# Nanobody substitutions against a lipocalin-family protein

The target was a lipocalin/cytosolic fatty-acid binding domain-containing protein from the Cyanobacteriota/Melainabacteria group.

Target sequence: MQFGLKTSLTFFAATVCLAMPPMFPVQAQSAVQSVPFVDLKLYTGSWYEIASFETMFQDRDCAGTSATYTLNPDGTIKVWNQCYVPTFNGYRLDRIEGRAWVAEPNSQARLKVSFFGPFEGDYWVLALDENYQYALVGAPNRNYLWVLSRDPVMSESVYQSLLDTARSQGFDVSRLRLTPSREQGLNQGSARANSQVR

Starting nanobody, numbered sequentially along the chain: QVQLQESGGGLVQPGGSLRLSCAASGFVDDIIQMRWYRQAPGEEREFVAFINVDTGTTNYADSVKGRFTISRDNGKNTLYLQMNSLKPEDTAVYFCVADPLESPDSWGQGTQVTVSS

A model of the two together, with the target as the first chain:
């Protein structure tokens, strides 16, 4: 978020009547809840991004976005993120290595993640099926959300179930953007090449 | 890049056994885990079994627990799925999957298993 909260919009308000919000009970927003337990040995391997909130550190044209997690001997996790960004000549492979570590040892469902420099992000597993095939991951401030799958294709029913969980946790799911598959992102380049055969 | 070749599929009677193999080649030193999936006609792909390469940790779908055993031959980079007490519901194309350290997973072409009833 850029700084410079420069604007105060209301100079005209000489009106003193009820600037206060309505006096009705404020429903406290519940804190984000992670799953009771994650076995990190089962959580390893490749995960495809099905959808996410847009972030400033990921190219908007990323396709086939994936993360691969490896459990290190010291108990930390190697993170290998990559995506394909279409270009005139094919694609650019964007990739970044990071690390993650458990912030809450009883559940192992709340992790910190770091890629470069002093940046640390929260990585909380909010939903995970019994077979470790689908996951919903977010931050406790609700500004980050990922829908992950072992299969690059996710059924509509599973997707909607994960969105229901995100809604129940107070996330604004209208911010989710579907991540194009690698084929979807790269086929735009192929379609242009094929049309030159005329 | 890891290449995967499944074998061992075929036709078997209910109650029978079958052993699937998946040979991995190419950059196999980077494989951190391997999996089996299956897909019956008109259905979504279904997780079957998982093994971590380094620890040997396994996991199974509920539908196959106690009947199927995933294992690996460390020296040959070959994944196995021993399938016992086969049922008509096990009829599917079975896929081998490998998860490399620093790239997305690789999928095999699949092998057909048919359990006739």
């Amino acid at each position: 978020m850029q700084f410079g909260l420069k604007t105060s919009l209301t100079f005209f308000a000489a009106t003193v009547c009820l600037a206060m919000p309505p006096m009705f009970p404020v429903q406290a927003q519940s804190a984000v809840q992670s799953v009771p337990f994650v076995d990190l040995k089962l959580y390893t391997g490749s995960w495809y991004e099905i959808a996410s909130f847009e972030t400033m550190f990921q190219d908007r044209d990323c396709a086939g976005t994936s993360a691969t997690y490896t459990l290190n001997p010291d108990g930390t996790i190697k993170v290998w993120n990559q995506c394909y960004v279409p270009t005139f000549n094919g694609y650019r492979l964007d990739r970044i290595e990071g690390r993650a570590w458990v912030a809450e040892p009883n559940s192992q469902a709340r992790l910190k993640v770091s890629f470069f420099g002093p940046f640390e992000g929260d990585y909380w597993v909010l939903a995970l099926d019994e077979n470790y095939q689908y996951a919903l991951v977010g931050a406790p401030n609700r500004n980050y959300l990922w829908v992950l799958s072992r299969d690059p294709v996710m059924s509509e029913s599973v997707y909607q179930s994960l969105l229901d969980t995100a809604r129940s946790q107070g996330f604004d799911v209208s911010r989710l953007r579907l991540t194009p598959s690698r084929e979807q992102g790269l086929n735009q380049g192929s379609a242009r090449a094929n049309s030159q055969v005329r | 890049q890891v290449q995967l070749q499944e074998s061992g599929g075929g036709l078997v009677q209910p109650g029978g056994s079958l052993r699937l193999s998946c040979a991995a080649s190419g950059f196999v030193d980077d494989i951190i885990q391997m999996r089996w999936y299956r897909q019956a006609p008109g259905e979504e792909r279904e997780f079957v079994a998982f093994i971590n390469v380094d620890t040997g940790t396994t996991n199974y779908a509920d539908s196959v627990k106690g009947r199927f055993t995933i294992s690996r031959d460390n020296g040959k980079n070959t994944l196995y799925l021993q399938m016992n007490s086969l049922k008509p519901e096990d009829t599917a194309v079975y896929f081998c999957v490998a998860d490399p350290l620093e790239s997305p997973d690789s999928w095999g072409q699949g092998t057909q298993v048919t359990v006739s009833s």

All structures and binding effects described here were predicted by computation, and none was measured.

## Mutant 1: P104→K

P104, in the binder's CDR3, rested against the target's strand residues Y48 and Q82. With lysine there, computed binding went down, and the complex could not be modelled reliably. A long, charged side chain may have been a poor replacement for a compact ring that also stiffened the loop. The starting design remained the baseline.

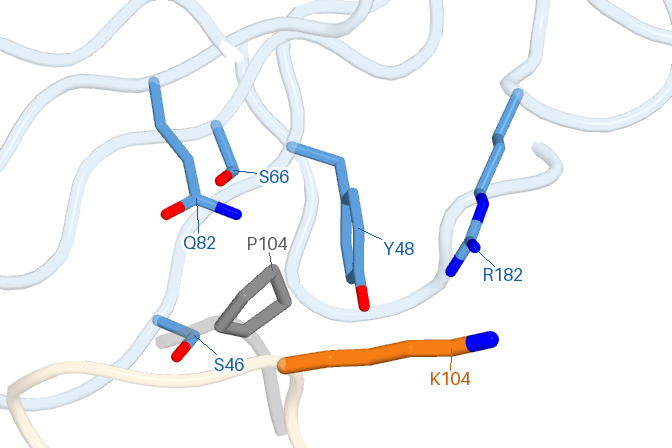
P104→K overlaid on the baseline pose near target Y48 and Q82, with the old side chain gray, the new one orange and target residues blue. Throughout, dashed lines are the polar contacts of just the one model drawn; the description keeps to bonds found in a majority of the models.

## Mutant 2: T57→V and D105→E

The binder's T57, in CDR2, touched target K41, while D105, in CDR3, lay against target S46 and Y48 and hydrogen-bonded to both. Computed binding went down for the pair. No dependable binding mode emerged, so neither the lost hydroxyl nor the longer acid could be singled out.

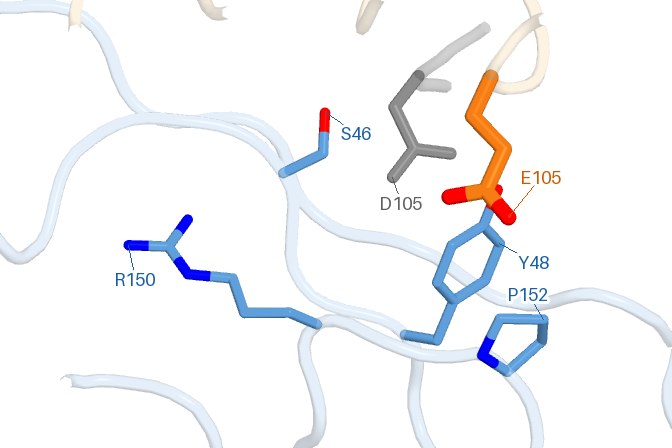
D105→E beside target S46, Y48, R150 and P152.

## Mutant 3: T57→R

Binder T57, which leaned on K41 in a target helix, was changed alone. Arginine sent computed binding down and left the nanobody's placement uncertain. A bulky positive group next to a lysine could have caused repulsion or crowding.

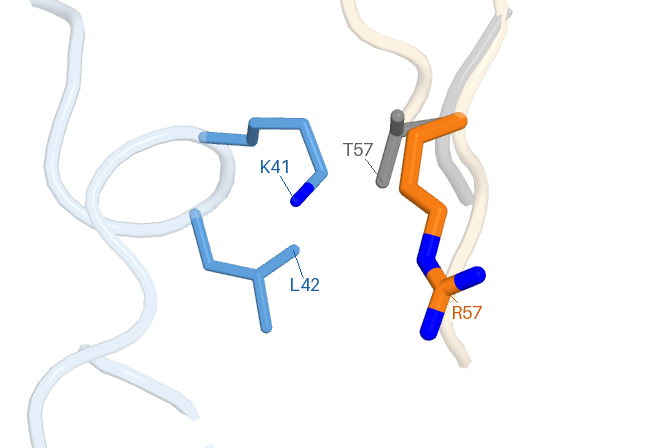
T57→R overlaid on the baseline pose near target K41 and L42.

## Mutant 4: F50→H and D99→Y

F50, in the binder's CDR2, made a hydrophobic contact with target L42. D99, in CDR3, sat against target G45 and hydrogen-bonded to the backbone and side chain of S46. Together the substitutions brought computed binding down, with no trustworthy model of the complex. Histidine may have been too polar for the leucine, or tyrosine too large to replace the aspartate.

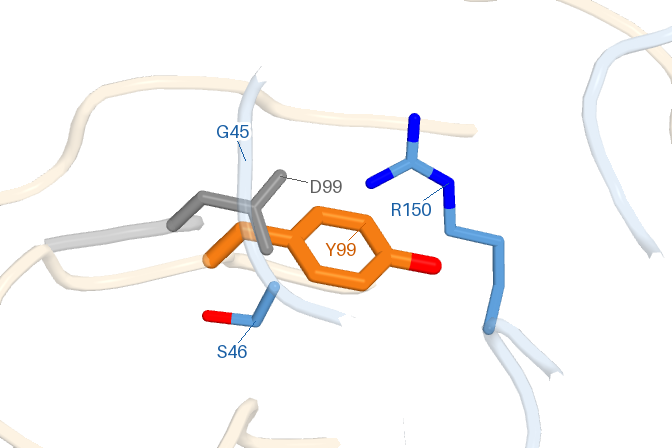
D99→Y beside target G45, S46 and R150.

## Mutant 5: Q33→E and S103→D

The binder's Q33, in CDR1, hydrogen-bonded to T44 and touched G45 in a target loop. S103, in CDR3, made a backbone hydrogen bond to target T68. Computed binding went up sharply, and this mutant became the baseline.

E33 kept a hydrogen bond to T44, gained one to the G45 backbone and formed a salt bridge with target R150. D103 had no lasting contact. Nearby, binder E102 gained a salt bridge with target R95 but lost its packing against K78, and binder L101 came away from target T70. Pairing an acid with R150 was a plausible source of the gain, although neither substitution was tested alone.

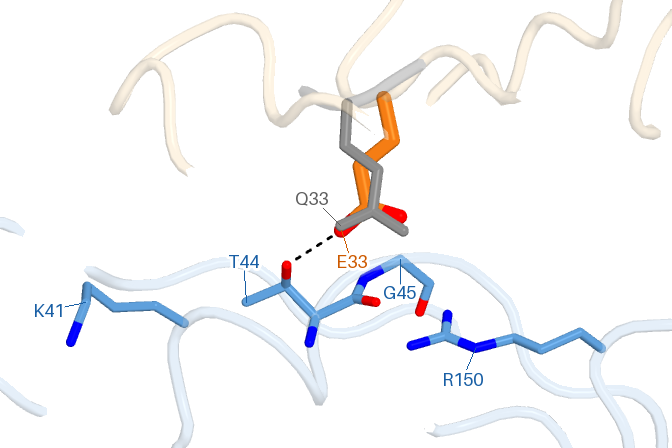
Q33→E among target K41, T44, G45 and R150.

## Mutant 6: I32→V

I32, in the binder's CDR1, lay against T70 on a target strand. Shortening it to valine drove computed binding far down, and no reliable complex was obtained. The extra carbon may have been needed to reach T70 or support the loop, though so modest a contact hardly explained the size of the drop.

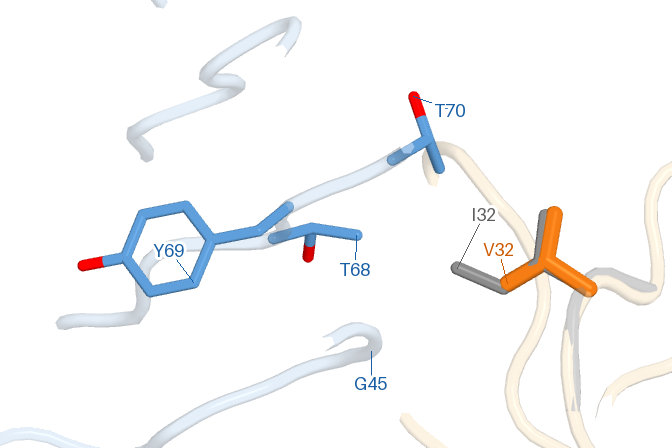
I32→V overlaid on the baseline pose near target G45, T68, Y69 and T70.

## Mutant 7: R35→V and D105→E

The binder's R35, in CDR1, sat close to the like-charged target R150, and D105 now just rested on target Y48. Computed binding went down steeply, leaving the orientation unresolved. Any relief of repulsion did not rescue the pair. D105→E had now appeared in both this mutant and mutant 2, but never alone, so R35 might equally have had a useful structural role.

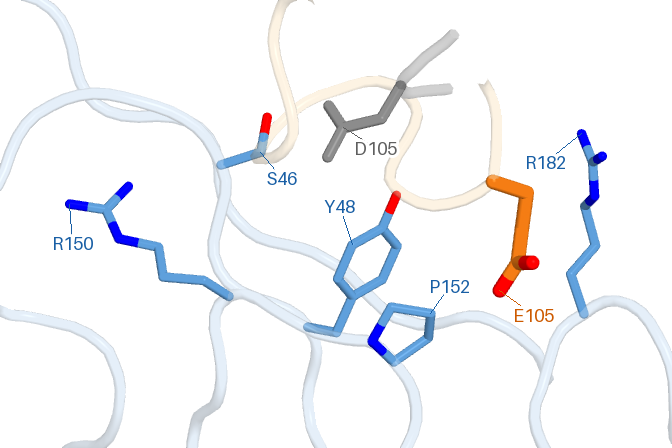
D105→E overlaid on the baseline pose near target S46, Y48, R150, P152 and R182.

## Mutant 8: D99→Y

Binder D99, which touched target S46 and hydrogen-bonded to its backbone and hydroxyl, was this time replaced alone. Computed binding went down by a wide margin, without a credible docked structure. The aromatic ring probably could not reproduce the close polar fit of a short carboxylate. It may also have accounted for the decline in mutant 4.

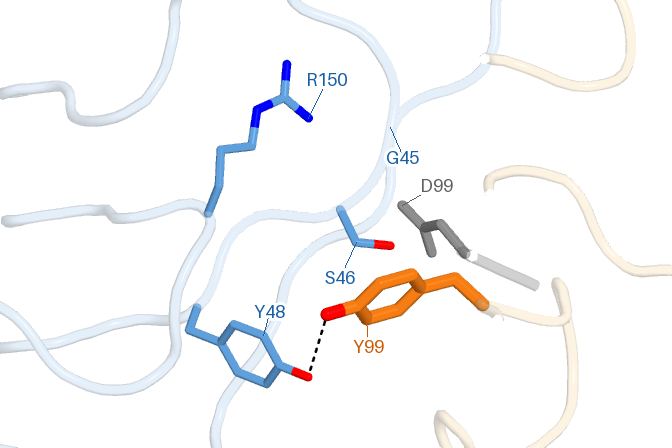
D99→Y beside target G45, S46, Y48 and R150.

## Mutant 9: D105→P

In the baseline, binder D105 touched target Y48 but no longer made its original hydrogen bonds. With proline, computed binding went up, and the mutant was carried forward.

P105 nestled against both S46 and Y48 of the target. Binder R35 came to rest on target R150, L101 returned to target T70, and E102 formed a salt bridge with target K78. In exchange, the binder gave up E33's salt bridge to R150, T57's packing on K41 and D99's bond to the S46 hydroxyl. The ring probably suited the tyrosine better than an unpaired acid did, and may have steadied CDR3.

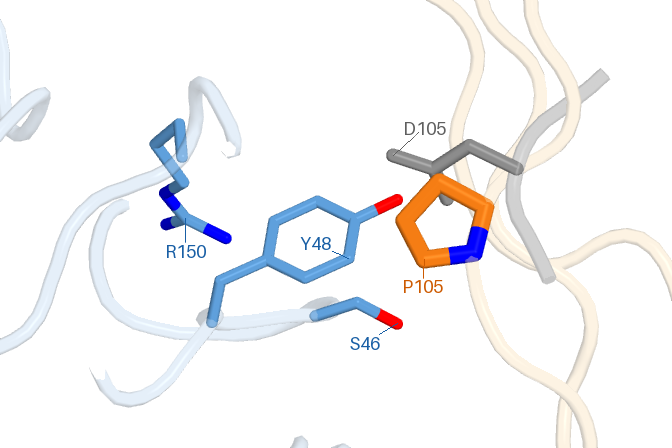
D105→P beside target S46, Y48 and R150.

## Mutant 10: I32→L and D99→M

Binder I32 now only grazed target G45, T68, Y69 and T70, while D99 still lay on target S46 and bonded to its backbone. A large step down in computed binding followed, and the complex was poorly defined. Methionine lacked the carboxylate that accepted that bond, a likely cost, but leucine's different branching could also have contributed.

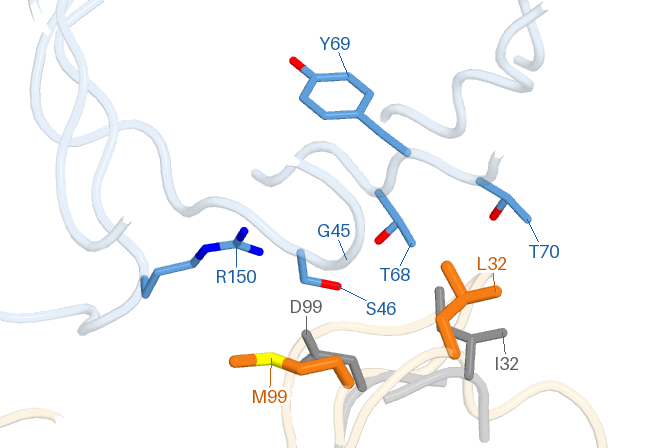
D99→M and I32→L overlaid on the baseline pose near target G45, S46, T68, Y69, T70 and R150.

## Mutant 11: D99→Q

Glutamine replaced binder D99 at its contact with target S46 and that residue's backbone. Computed binding went down heavily, again with no convincing arrangement of the two proteins. Since glutamine can also hydrogen-bond, polarity alone seemed insufficient. Together with the tyrosine and methionine results, this suggested a need for aspartate's short reach, its charge or both.

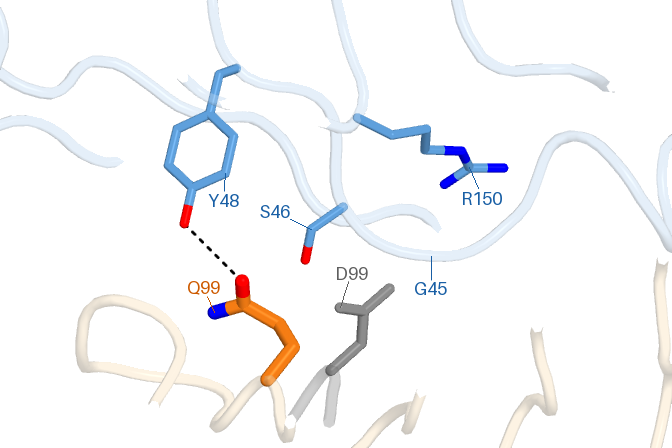
D99→Q beside target G45, S46, Y48 and R150.

## Mutant 12: L101→E

L101, in the binder's CDR3, rested on target T70. Glutamate took computed binding up substantially, making this the new baseline.

E101 kept the T70 contact, lay along target K78 and formed a salt bridge with it. Binder E33 recovered its salt bridge to target R150 while losing its packing on T44, and D99 again touched target G45. Glutamate's carbon stem probably preserved what leucine had offered, while its tip added a charge that complemented the lysine.

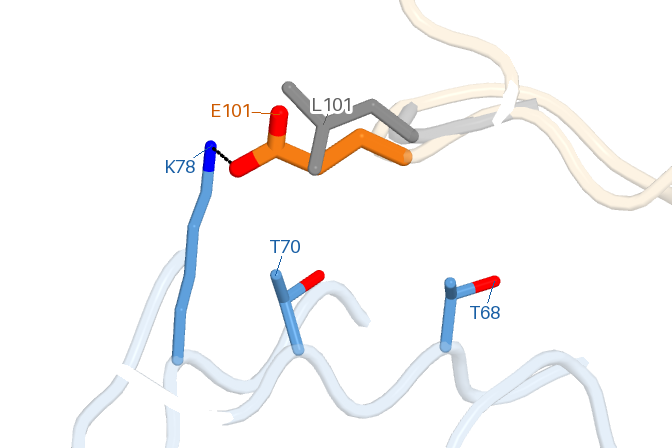
L101→E beside target T68, T70 and K78.

## Mutant 13: M34→E and T57→A

The binder's M34, in CDR1, had no persistent target contact, and T57 only brushed target K41 and L42. For this pair, computed binding went down. Neither new residue engaged the target steadily. Binder D99 regained its bond to the target's S46 hydroxyl, but framework W107 lost contact with target D151. Position 34 usually points into a nanobody's core, so a buried charge may have been responsible, though the substitutions were not separated.

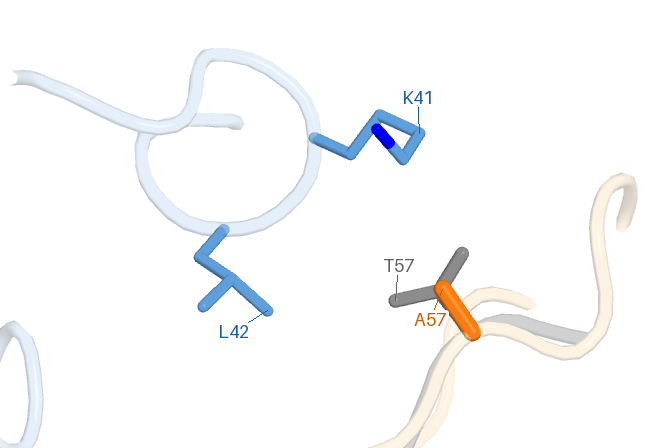
T57→A near target K41 and L42.

## Mutant 14: N52→Y

N52, in the binder's CDR2, made only glancing contact with target T44. Computed binding went down strongly with tyrosine. Y52 did settle against T44, but binder E33 lost its hydrogen bond to the target's G45 backbone, and D99 lost both its packing and its backbone bond at target S46. The larger ring seemed to have gained its contact by displacing more valuable ones.

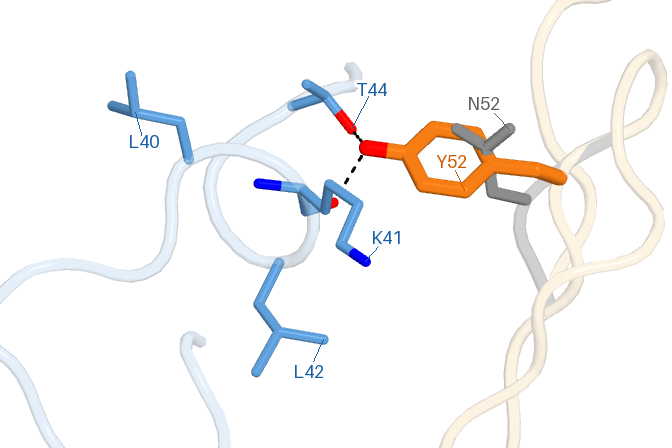
N52→Y near target L40, K41, L42 and T44.

## Mutant 15: E33→R

Binder E33 hydrogen-bonded to target T44 and the G45 backbone, lay against G45 and paired with R150. Reversing its charge pushed computed binding a long way down, and no well-supported complex remained. Arginine would have faced R150 with a like charge and could not accept hydrogen bonds as glutamate had, which probably explained the loss.

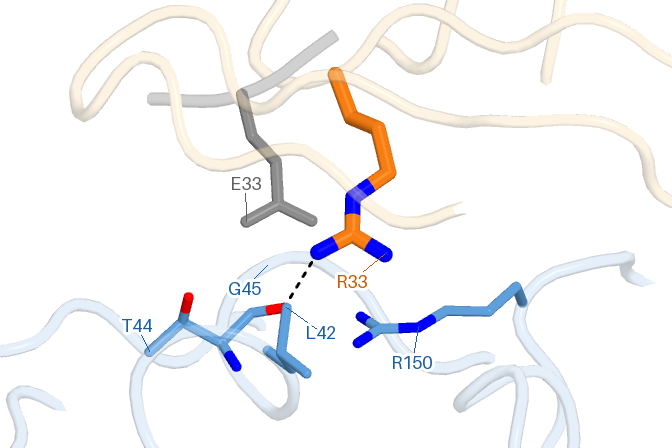
E33→R beside target L42, T44, G45 and R150.

## Mutant 16: E101→S and E102→V

Both binder glutamates formed salt bridges with target K78. E101 also touched target T70, while E102 lay on target W80, bonded to it through the backbone and sat near the like-charged E97. Computed binding went far down.

S101 merely skimmed the target. V102 kept the W80 contacts and removed the like-charge pairing, but both salt bridges disappeared. Binder I32 also left target T70, and W107 left target D151 and P152, although D99 regained its bond to the S46 hydroxyl. Losing the acids around K78 was the likeliest cause, with each one's share unknown.

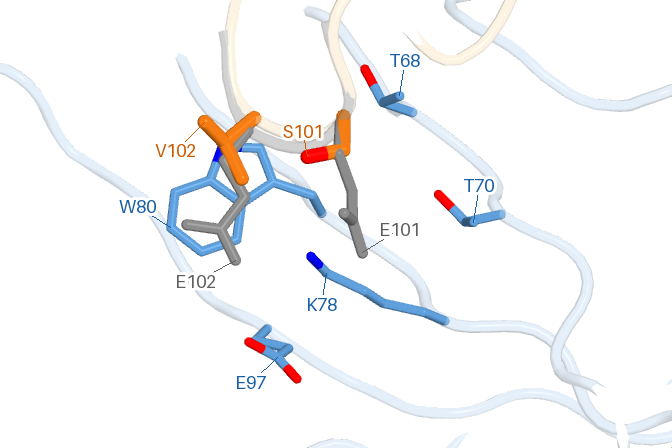
E101→S and E102→V among target T68, T70, K78, W80 and E97.

## The best design and what the predictions favored

Mutant 12 was the best overall, carrying Q33→E, L101→E, S103→D and D105→P. Its computed binding was far above that of the starting design, and its interface was modelled with confidence.

Final sequence: QVQLQESGGGLVQPGGSLRLSCAASGFVDDIIEMRWYRQAPGEEREFVAFINVDTGTTNYADSVKGRFTISRDNGKNTLYLQMNSLKPEDTAVYFCVADPEEDPPSWGQGTQVTVSS

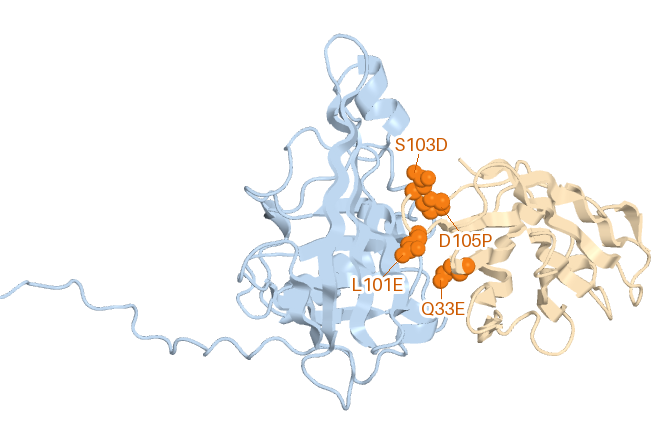
The whole final complex, with the target pale blue, the binder pale orange and side chains that differ from the start shown as orange spheres.

The predictions favored acids facing the target's positive charges: binder E33 at target R150, and E101 and E102 at target K78. They also favored a short aspartate at binder position 99, against the target's G45 and S46 backbone. Compact prolines suited positions 104 and 105, beside target Q82 and Y48 respectively, and isoleucine was preferred at 32, beside target T70. The value of D103 remained unknown.

The modelled interface also relied on binder F50 and N59 against target L42, and on framework contacts that were never varied. Binder Y37 and F47 met target Q133, R45 paired with target D151, and W107 lay on target D151 and P152.

The predictions argued against positive charges at binder positions 33, 57 and 104, longer side chains at 99, a bulky ring at 52, and removing both acids beside target K78. An added contact was not worth having when it cost the hydrogen bonds to the target's G45 and S46 backbone.